# A nanobody against a Planctomycetia sigma factor protein

A lone tryptophan sat among the leucines, phenylalanines and charged residues of a largely helical site on the target, an RNA polymerase sigma factor 70 region 4 type 2 domain-containing protein from Planctomycetia. Nothing was measured experimentally; all structures and binding effects were computational predictions.

Target sequence: MTPEMLANLISAHAAPLVLFARQWCALPDDVVQEAFVQLHLQQPPPDDPVAWLYRVVRNRAVSASRSDRRRRDRESRRAVDAGWFQPAPDGDRLDRIAAMDALQELPLPEREIIIAHLWGGLTFAQIGGLVDCSAATAFRRYQTALQQLRTRLGVSCPNSN

Starting nanobody: QVQLVESGGGLVQAGGSLRLSCAASGRTFDLILVGWFRQAQGKEREFVATINLLNGRTYYTNSVKGRFTISRDDATNTVYLQMNSLKPEDTAIYYCAAASNWNGSNRLTPSQVNYWGQGTQVTVSS

The predicted pose of the binder on its target:
């Protein structure tokens, strides 16, 4: 894999992968960084580097979360406002925060499907391989989860007090 | 997958109004950003307006703020562009555009667009 190819993958996918890993572990940047190192070392390179990265990151984030419980309690108090999204106008910051809050209200399996498709751009076939279901099942789960996310974000009634 | 069909273009005098429609069909549940671009003869395609289908936020290019309004009808999967106080410089082919991703910005760029409509001509005479 050429340095240019790796740099393009990092530019396009590091931020969504960090958001994805954060669903399990306290130090998602370390998990994602190591996954890119392992991708660089793969011989031969995987046919689908993006799907490969999501699988590796998922596996390592789950493993890291098991060892993180005690350390995370001490370190998670320093929550970092990382730029998980591509650069955007300052006015969108509140919309990004609202999306993350609404995402946390979903069950974890649904959160990973939302992140993988909405932010990561994975196809439903790739997601099915990631979460061990058919593409059709991944599609239906995404549809349901997106509707729930949209309801939490899009339903704003001034008189709901 | 998704088909976008524009309608409502035509000829109008300066100061007049038109309402463009973009009807989406197919697997429309996946759309996150829907908006409008326009292309005047001899110019590059430029962003006009976006609506975010998750949160209802809208974003407009500066030259149309206060004159154009983007809206949606969930029941019909249709996005509208109400164009008021039209000027000759608004003359262009207007394209509906949609994206199935959201990077946290309500502004749509051509590289993010997954689906384009065929375009509808708007001509504003003096």
């Amino acid at each position: 894999m050429t340095p240019e190819m790796l740099a393009n993958l990092i530019s396009a996918h590091a931020a969504p992968l960090v958001l994805f890993a954060r669903q399990w572990c306290a130090l998602p940047d370390d998990v994602v960084q190591e996954a890119f190192v392992q991708l660089h070392l793969q011989q031969p390179p995987p046919d689908d580097p993006v799907a490969w990265l999501y699988r590796v990151v998922r596996n390592r984030a789950v493993s890291a979360s098991r060892s993180d419980r005690r350390r995370r309690d001490r370190e998670s108090r320093r929550a970092v406002d990382a730029g998980w999204f591509q650069p955007a106008p300052d006015g969108d910051r509140l919309d990004r925060i609202a999306a993350m809050d609404a995402l946390q209200e979903l069950p974890l399996p649904e959160r990973e499907i939302i992140i993988a498709h909405l932010w990561g751009g994975l196809t439903f076939a790739q997601i099915g391989g990631l979460v061990d279901c058919s593409a059709a099942t991944a599609f239906r789960r995404y549809q349901t989860a997106l509707q729930q996310l949209r309801t939490r974000l899009g339903v704003s009634c001034p008189n709901s007090n | 997958q998704v088909q976008l069909v524009e309608s409502g273009g035509g000829l109008v005098q300066a100061g007049g109004s038109l309402r463009l429609s973009c009807a989406a069909s197919g697997r429309t549940f996946d759309l996150i950003l829907v908006g409008w671009f326009r292309q005047a003869q001899g110019k590059e395609r430029e962003f006009v307006a976006t609506i975010n289908l998750l949160n209802g936020r809208t974003y407009y290019t500066n030259s149309v703020k206060g004159r154009f309004t983007i809206s949606r009808d969930d029941a019909t999967n249709t996005v509208y562009l109400q164009m008021n106080s039209l000027k000759p410089e608004d003359t262009a082919i207007y394209y509906c555009a949609a994206a199935s991703n959201w990077n946290g910005s309500n502004r749509l760029t051509p590289s993010q667009v997954n689906y384009w409509g065929q375009g509808t001509q708007v001509t504003v005479s003096s």

Numbering ran sequentially along each chain, with no antibody scheme. Each variant was made from, and compared with, the baseline: the best design up to that point.

## CDR1, CDR2 and the helical face

It seemed from the prediction that the D30->H + L53->V variant bound much less strongly than the baseline. In CDR1, D30 had hydrogen-bonded to target H117, while L53 in CDR2 had only grazed target R150. The variant could not be placed reliably, so its contacts were unknown.

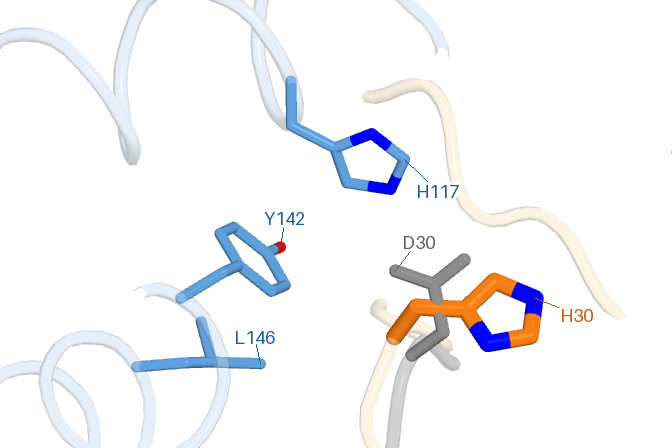
D30->H overlaid on the earlier pose, with the old side chain gray, the new one orange, and target H117, Y142 and L146 blue. These views use one predicted model apiece and draw its polar contacts as dashes; the text counts only contacts that most of the models share.

As a result of I32->P + L53->H, predicted affinity decreased sharply. Binder I32 had rested against target L118 and L146, and L53 had brushed target R150. No dependable pose emerged. Proline may have disturbed that hydrophobic fit or the backbone, but its effect was inseparable from the histidine's.

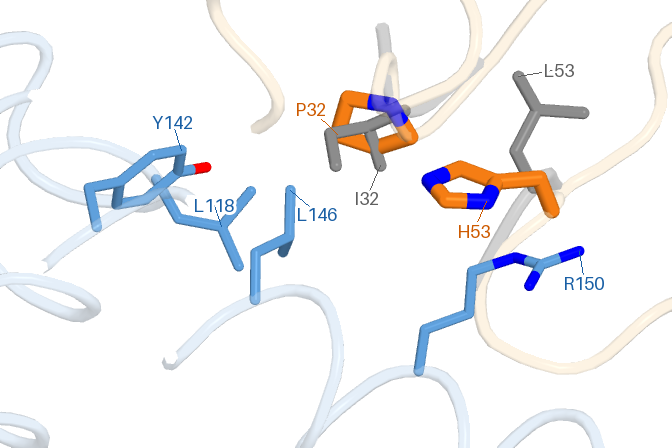
I32->P + L53->H overlaid on the earlier pose, with target L118, Y142, L146 and R150.

## The acidic edge and the aromatic patch

N55->D + N103->F probably left the binder holding the target far less tightly, according to the model. Binder N55 had lightly touched target D95, and N103 in CDR3 had leaned on target Q86. The new arrangement was uncertain, though a carboxylate beside target D95 could have been repelled.

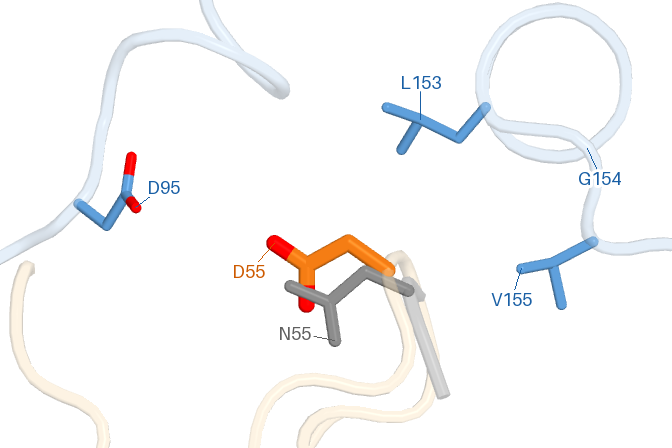
N55->D with target D95, L153, G154 and V155.

The predicted effect of F29->I + L53->E on binding was neutral, and the baseline stayed. Where F29 had contacted target Q143, I29 also reached target F139 and L146. The backbone of E53 hydrogen-bonded to target R150, but binder L54 lost its packing there. Gains and losses may have cancelled.

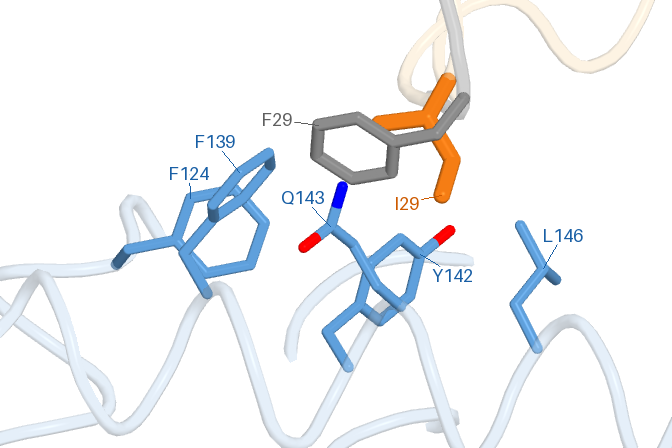
F29->I with target F124, F139, Y142, Q143 and L146.

## CDR3 and its neighbours

For predicted binding, S105->L + N106->D was very harmful. Both original residues had hydrogen-bonded to target D92, and N106 to target D95 as well. The variant had no trustworthy pose, but removing two side-chain donors and adding a negative charge plausibly suited these aspartates poorly.

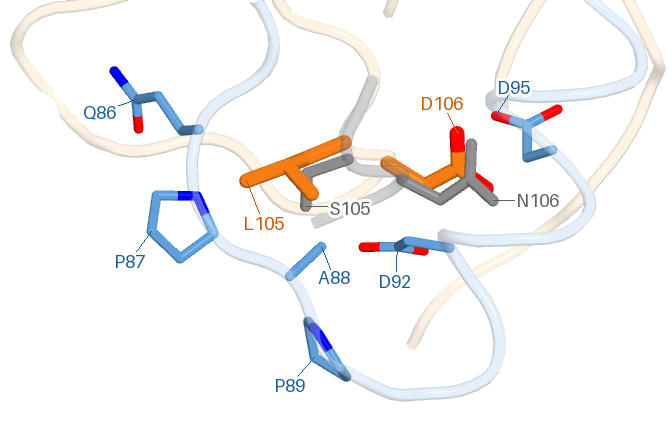
S105->L + N106->D with target Q86, P89, D92 and D95.

The W102->V + N103->I variant seemed, as modelled, to bind less strongly than the baseline. Binder W102 had spanned target D95, A99 and W119, with its backbone bonded to the last, and N103 had met target Q86. Valine could hardly cover as much surface, although the paired mutations and an uncertain pose left the cause open.

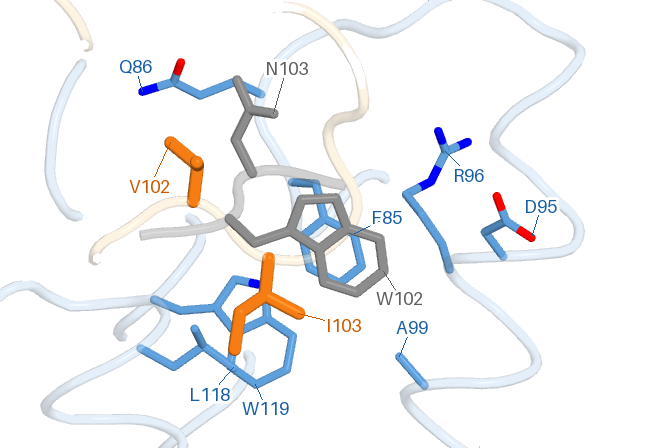
W102->V + N103->I overlaid on the earlier pose, with target Q86, D95, A99 and W119.

With R27->F + S100->M, computed affinity fell steeply. Binder R27 had lain against target F139, and S100 had just reached target L118. Methionine might have been too bulky there, but no reliable structure was available to show it.

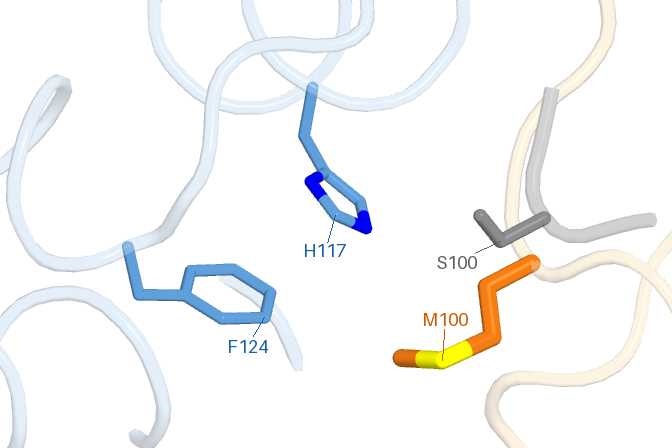
S100->M with target H117 and F124.

## Around target H117 and F124

D30->Q + S105->D was predicted to leave the binder attached much less tightly. It replaced the side chains that had hydrogen-bonded to target H117 and D92, respectively. The pose was unresolved, and repulsion between binder D105 and target D92 was only one possible cause.

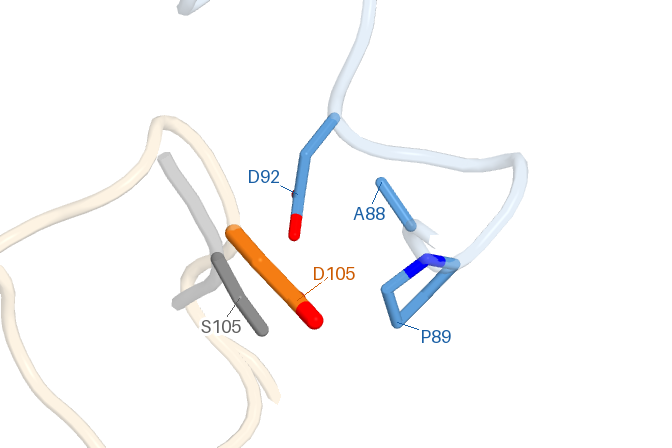
S105->D with target A88, P89 and D92.

The effect of D30->L + S100->N on modelled binding was positive, and both mutations entered the baseline. Position 30 exchanged its hydrogen bond to target H117 for packing against target F124 and Y142, while N100, like the serine, scarcely met target L118. Leucine against two aromatic rings offered a likely explanation, though neither mutation was tested alone.

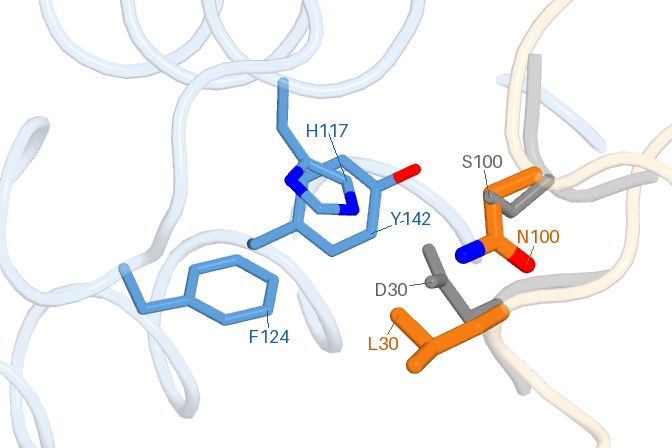
D30->L + S100->N with target H117, F124 and Y142.

## Around target D95 and R96

For predicted binding, R57->G was highly detrimental. In CDR2, R57 had packed against target D95 and formed a salt bridge with it. Glycine had no side chain for either role, and the variant lacked a credible pose. This baseline may have depended on arginine to hold that aspartate.

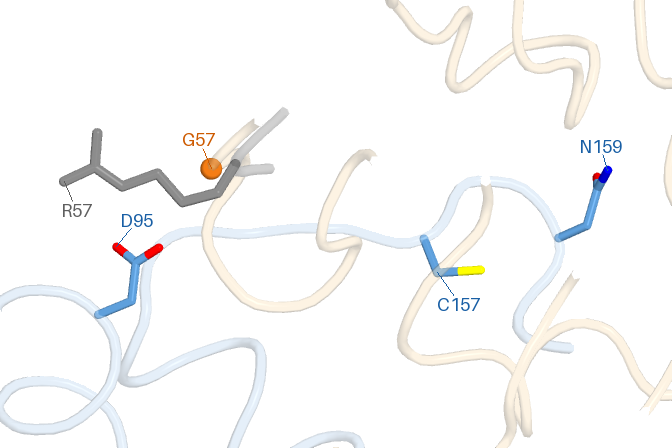
R57->G with target D95, C157 and N159.

The N55->T variant appeared in the prediction to bind more strongly, and it became the baseline. N55 had only skimmed target D95 and C157, whereas T55 both packed against D95 and hydrogen-bonded to it. Binder R57 also gained contact with target G91. Threonine's compact, branched side chain probably presented a better-placed donor to the carboxylate.

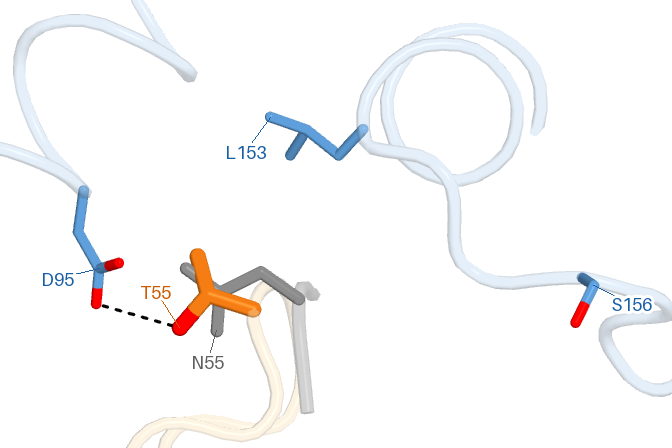
N55->T with target D95, L153 and S156.

As a result of L30->V + G104->V, expected affinity decreased greatly, and the pose shifted. V30 lost leucine's hold on target F124 and Y142 and found no stable partner. V104 packed against target R96, where glycine had made a backbone hydrogen bond. Binder W102 gained packing with target L118, but L53 lost the backbone bond it had by then formed to target R150. Either shorter reach at 30 or added bulk at 104 could have been responsible.

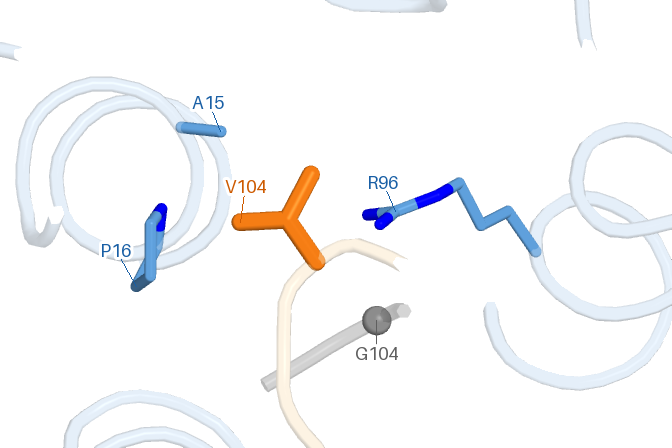
G104->V with target A15, P16 and R96, the old binder overlaid on the new pose.

R27->H + R57->G left the binder, by prediction, holding the target far more tightly, and both mutations were carried forward. H27 kept the contact with target F139, which binder L30 now joined. G57 gave up the salt bridge to target D95 and the packing on G91 and D95, and binder L54 came off target R150.

These contacts did not explain so large a gain. Since R57->G alone had fared badly earlier, T55 may have made arginine dispensable by holding target D95, or H27 may have outweighed the loss.

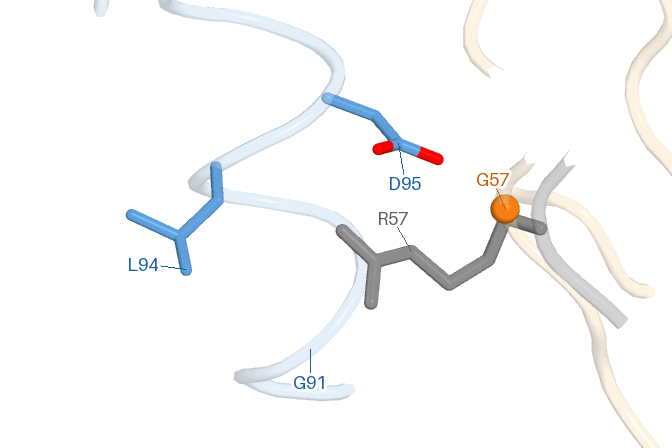
R57->G with target G91, L94 and D95.

## Target R150 and the C-terminal tail

The computed effect of G56->N on binding was neutral, and it was not kept. G56 had no consistent partner, and N56 merely brushed target V155. Binder L54 regained target R150, and framework D74 met target C157 and P158, yet these extra contacts brought no evident benefit.

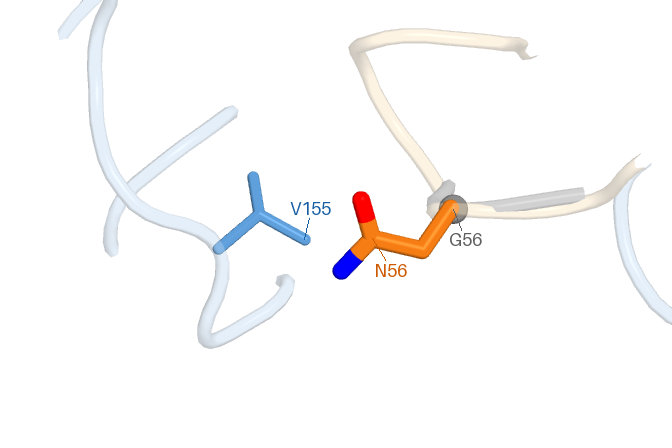
G56->N with target V155.

For modelled binding, F29->L was very harmful. In this baseline, F29 had nestled among target F139, Y142, Q143 and S160, with a backbone hydrogen bond to target R150. Leucine made only glancing contact with target Q143, L146 and R150. Binder H27 also lost target F139, although L54 recovered its packing on R150. Isoleucine had been tolerated earlier alongside L53->E, so the ring's value probably depended on its surroundings.

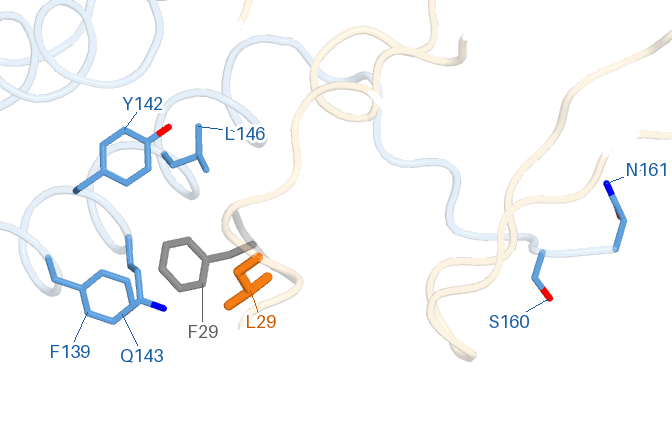
F29->L with target F139, Y142, Q143, L146 and S160.

It seemed from the model that the L53->F variant bound less strongly than the baseline. The backbone hydrogen bond to target R150 gave way to a faint contact, and binder L30 lost target F139. The larger ring may have nudged the backbone out of position.

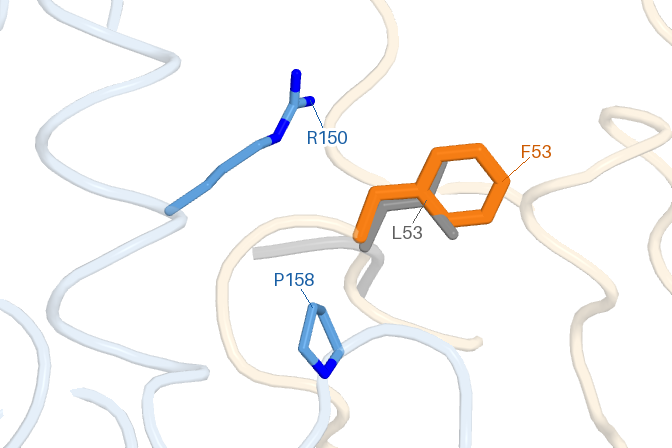
L53->F with target R150 and P158.

After T28->N, predicted affinity dropped sharply. T28 had hydrogen-bonded to the backbone of target N159, but N28 made no lasting contact, and neighbouring F29 lost target Y142. Asparagine, though also polar, apparently lacked the geometry to tie CDR1 to the tail.

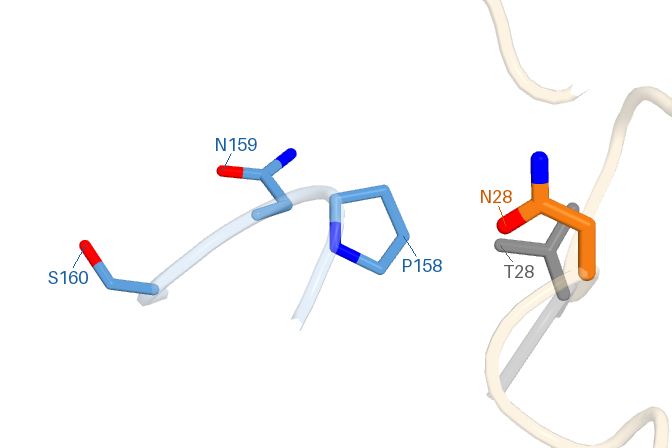
T28->N with target P158, N159 and S160.

## The whole interface

The best design carried R27->H + D30->L + N55->T + R57->G + S100->N. It was predicted to bind far better than the starting nanobody, through a confidently modelled interface.

Final sequence: QVQLVESGGGLVQAGGSLRLSCAASGHTFLLILVGWFRQAQGKEREFVATINLLTGGTYYTNSVKGRFTISRDDATNTVYLQMNSLKPEDTAIYYCAAANNWNGSNRLTPSQVNYWGQGTQVTVSS

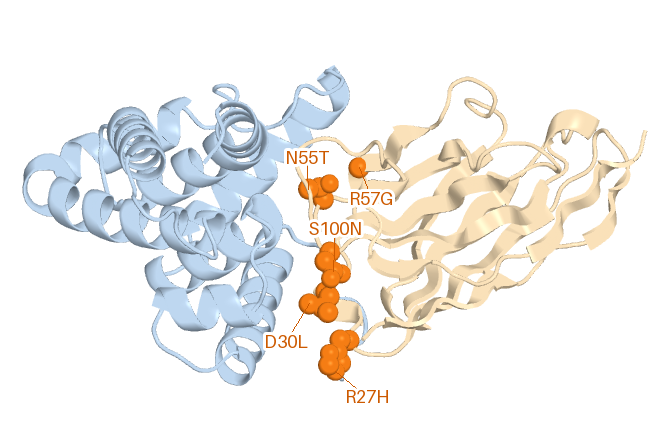
The final complex, with the target pale blue, the binder pale orange and the side chains changed from the start as orange spheres.

The predictions favored a hydrophobic CDR1 over the target's aromatic patch, with F29 and L30 together covering target F124, F139 and Y142, H27 beside F139, and I32 on target L118 and L146. In CDR3, the large ring of W102 reached target A99 and W119. Small hydroxyl-bearing side chains suited two polar spots: T28 at the backbone of target N159 and T55 at target D95. Binder N106 bonded to target D92 and D95, while the backbones of F29, L31 and L53 held target R150.

Single mutations argued against asparagine at binder position 28, leucine at 29 and phenylalanine at 53. Paired mutations argued, less firmly, against acids at 55, 105 or 106 near the target's aspartates, proline at 32, and valine at 30, 102 or 104. Glycine at 57 was favored only in the company of H27 and T55.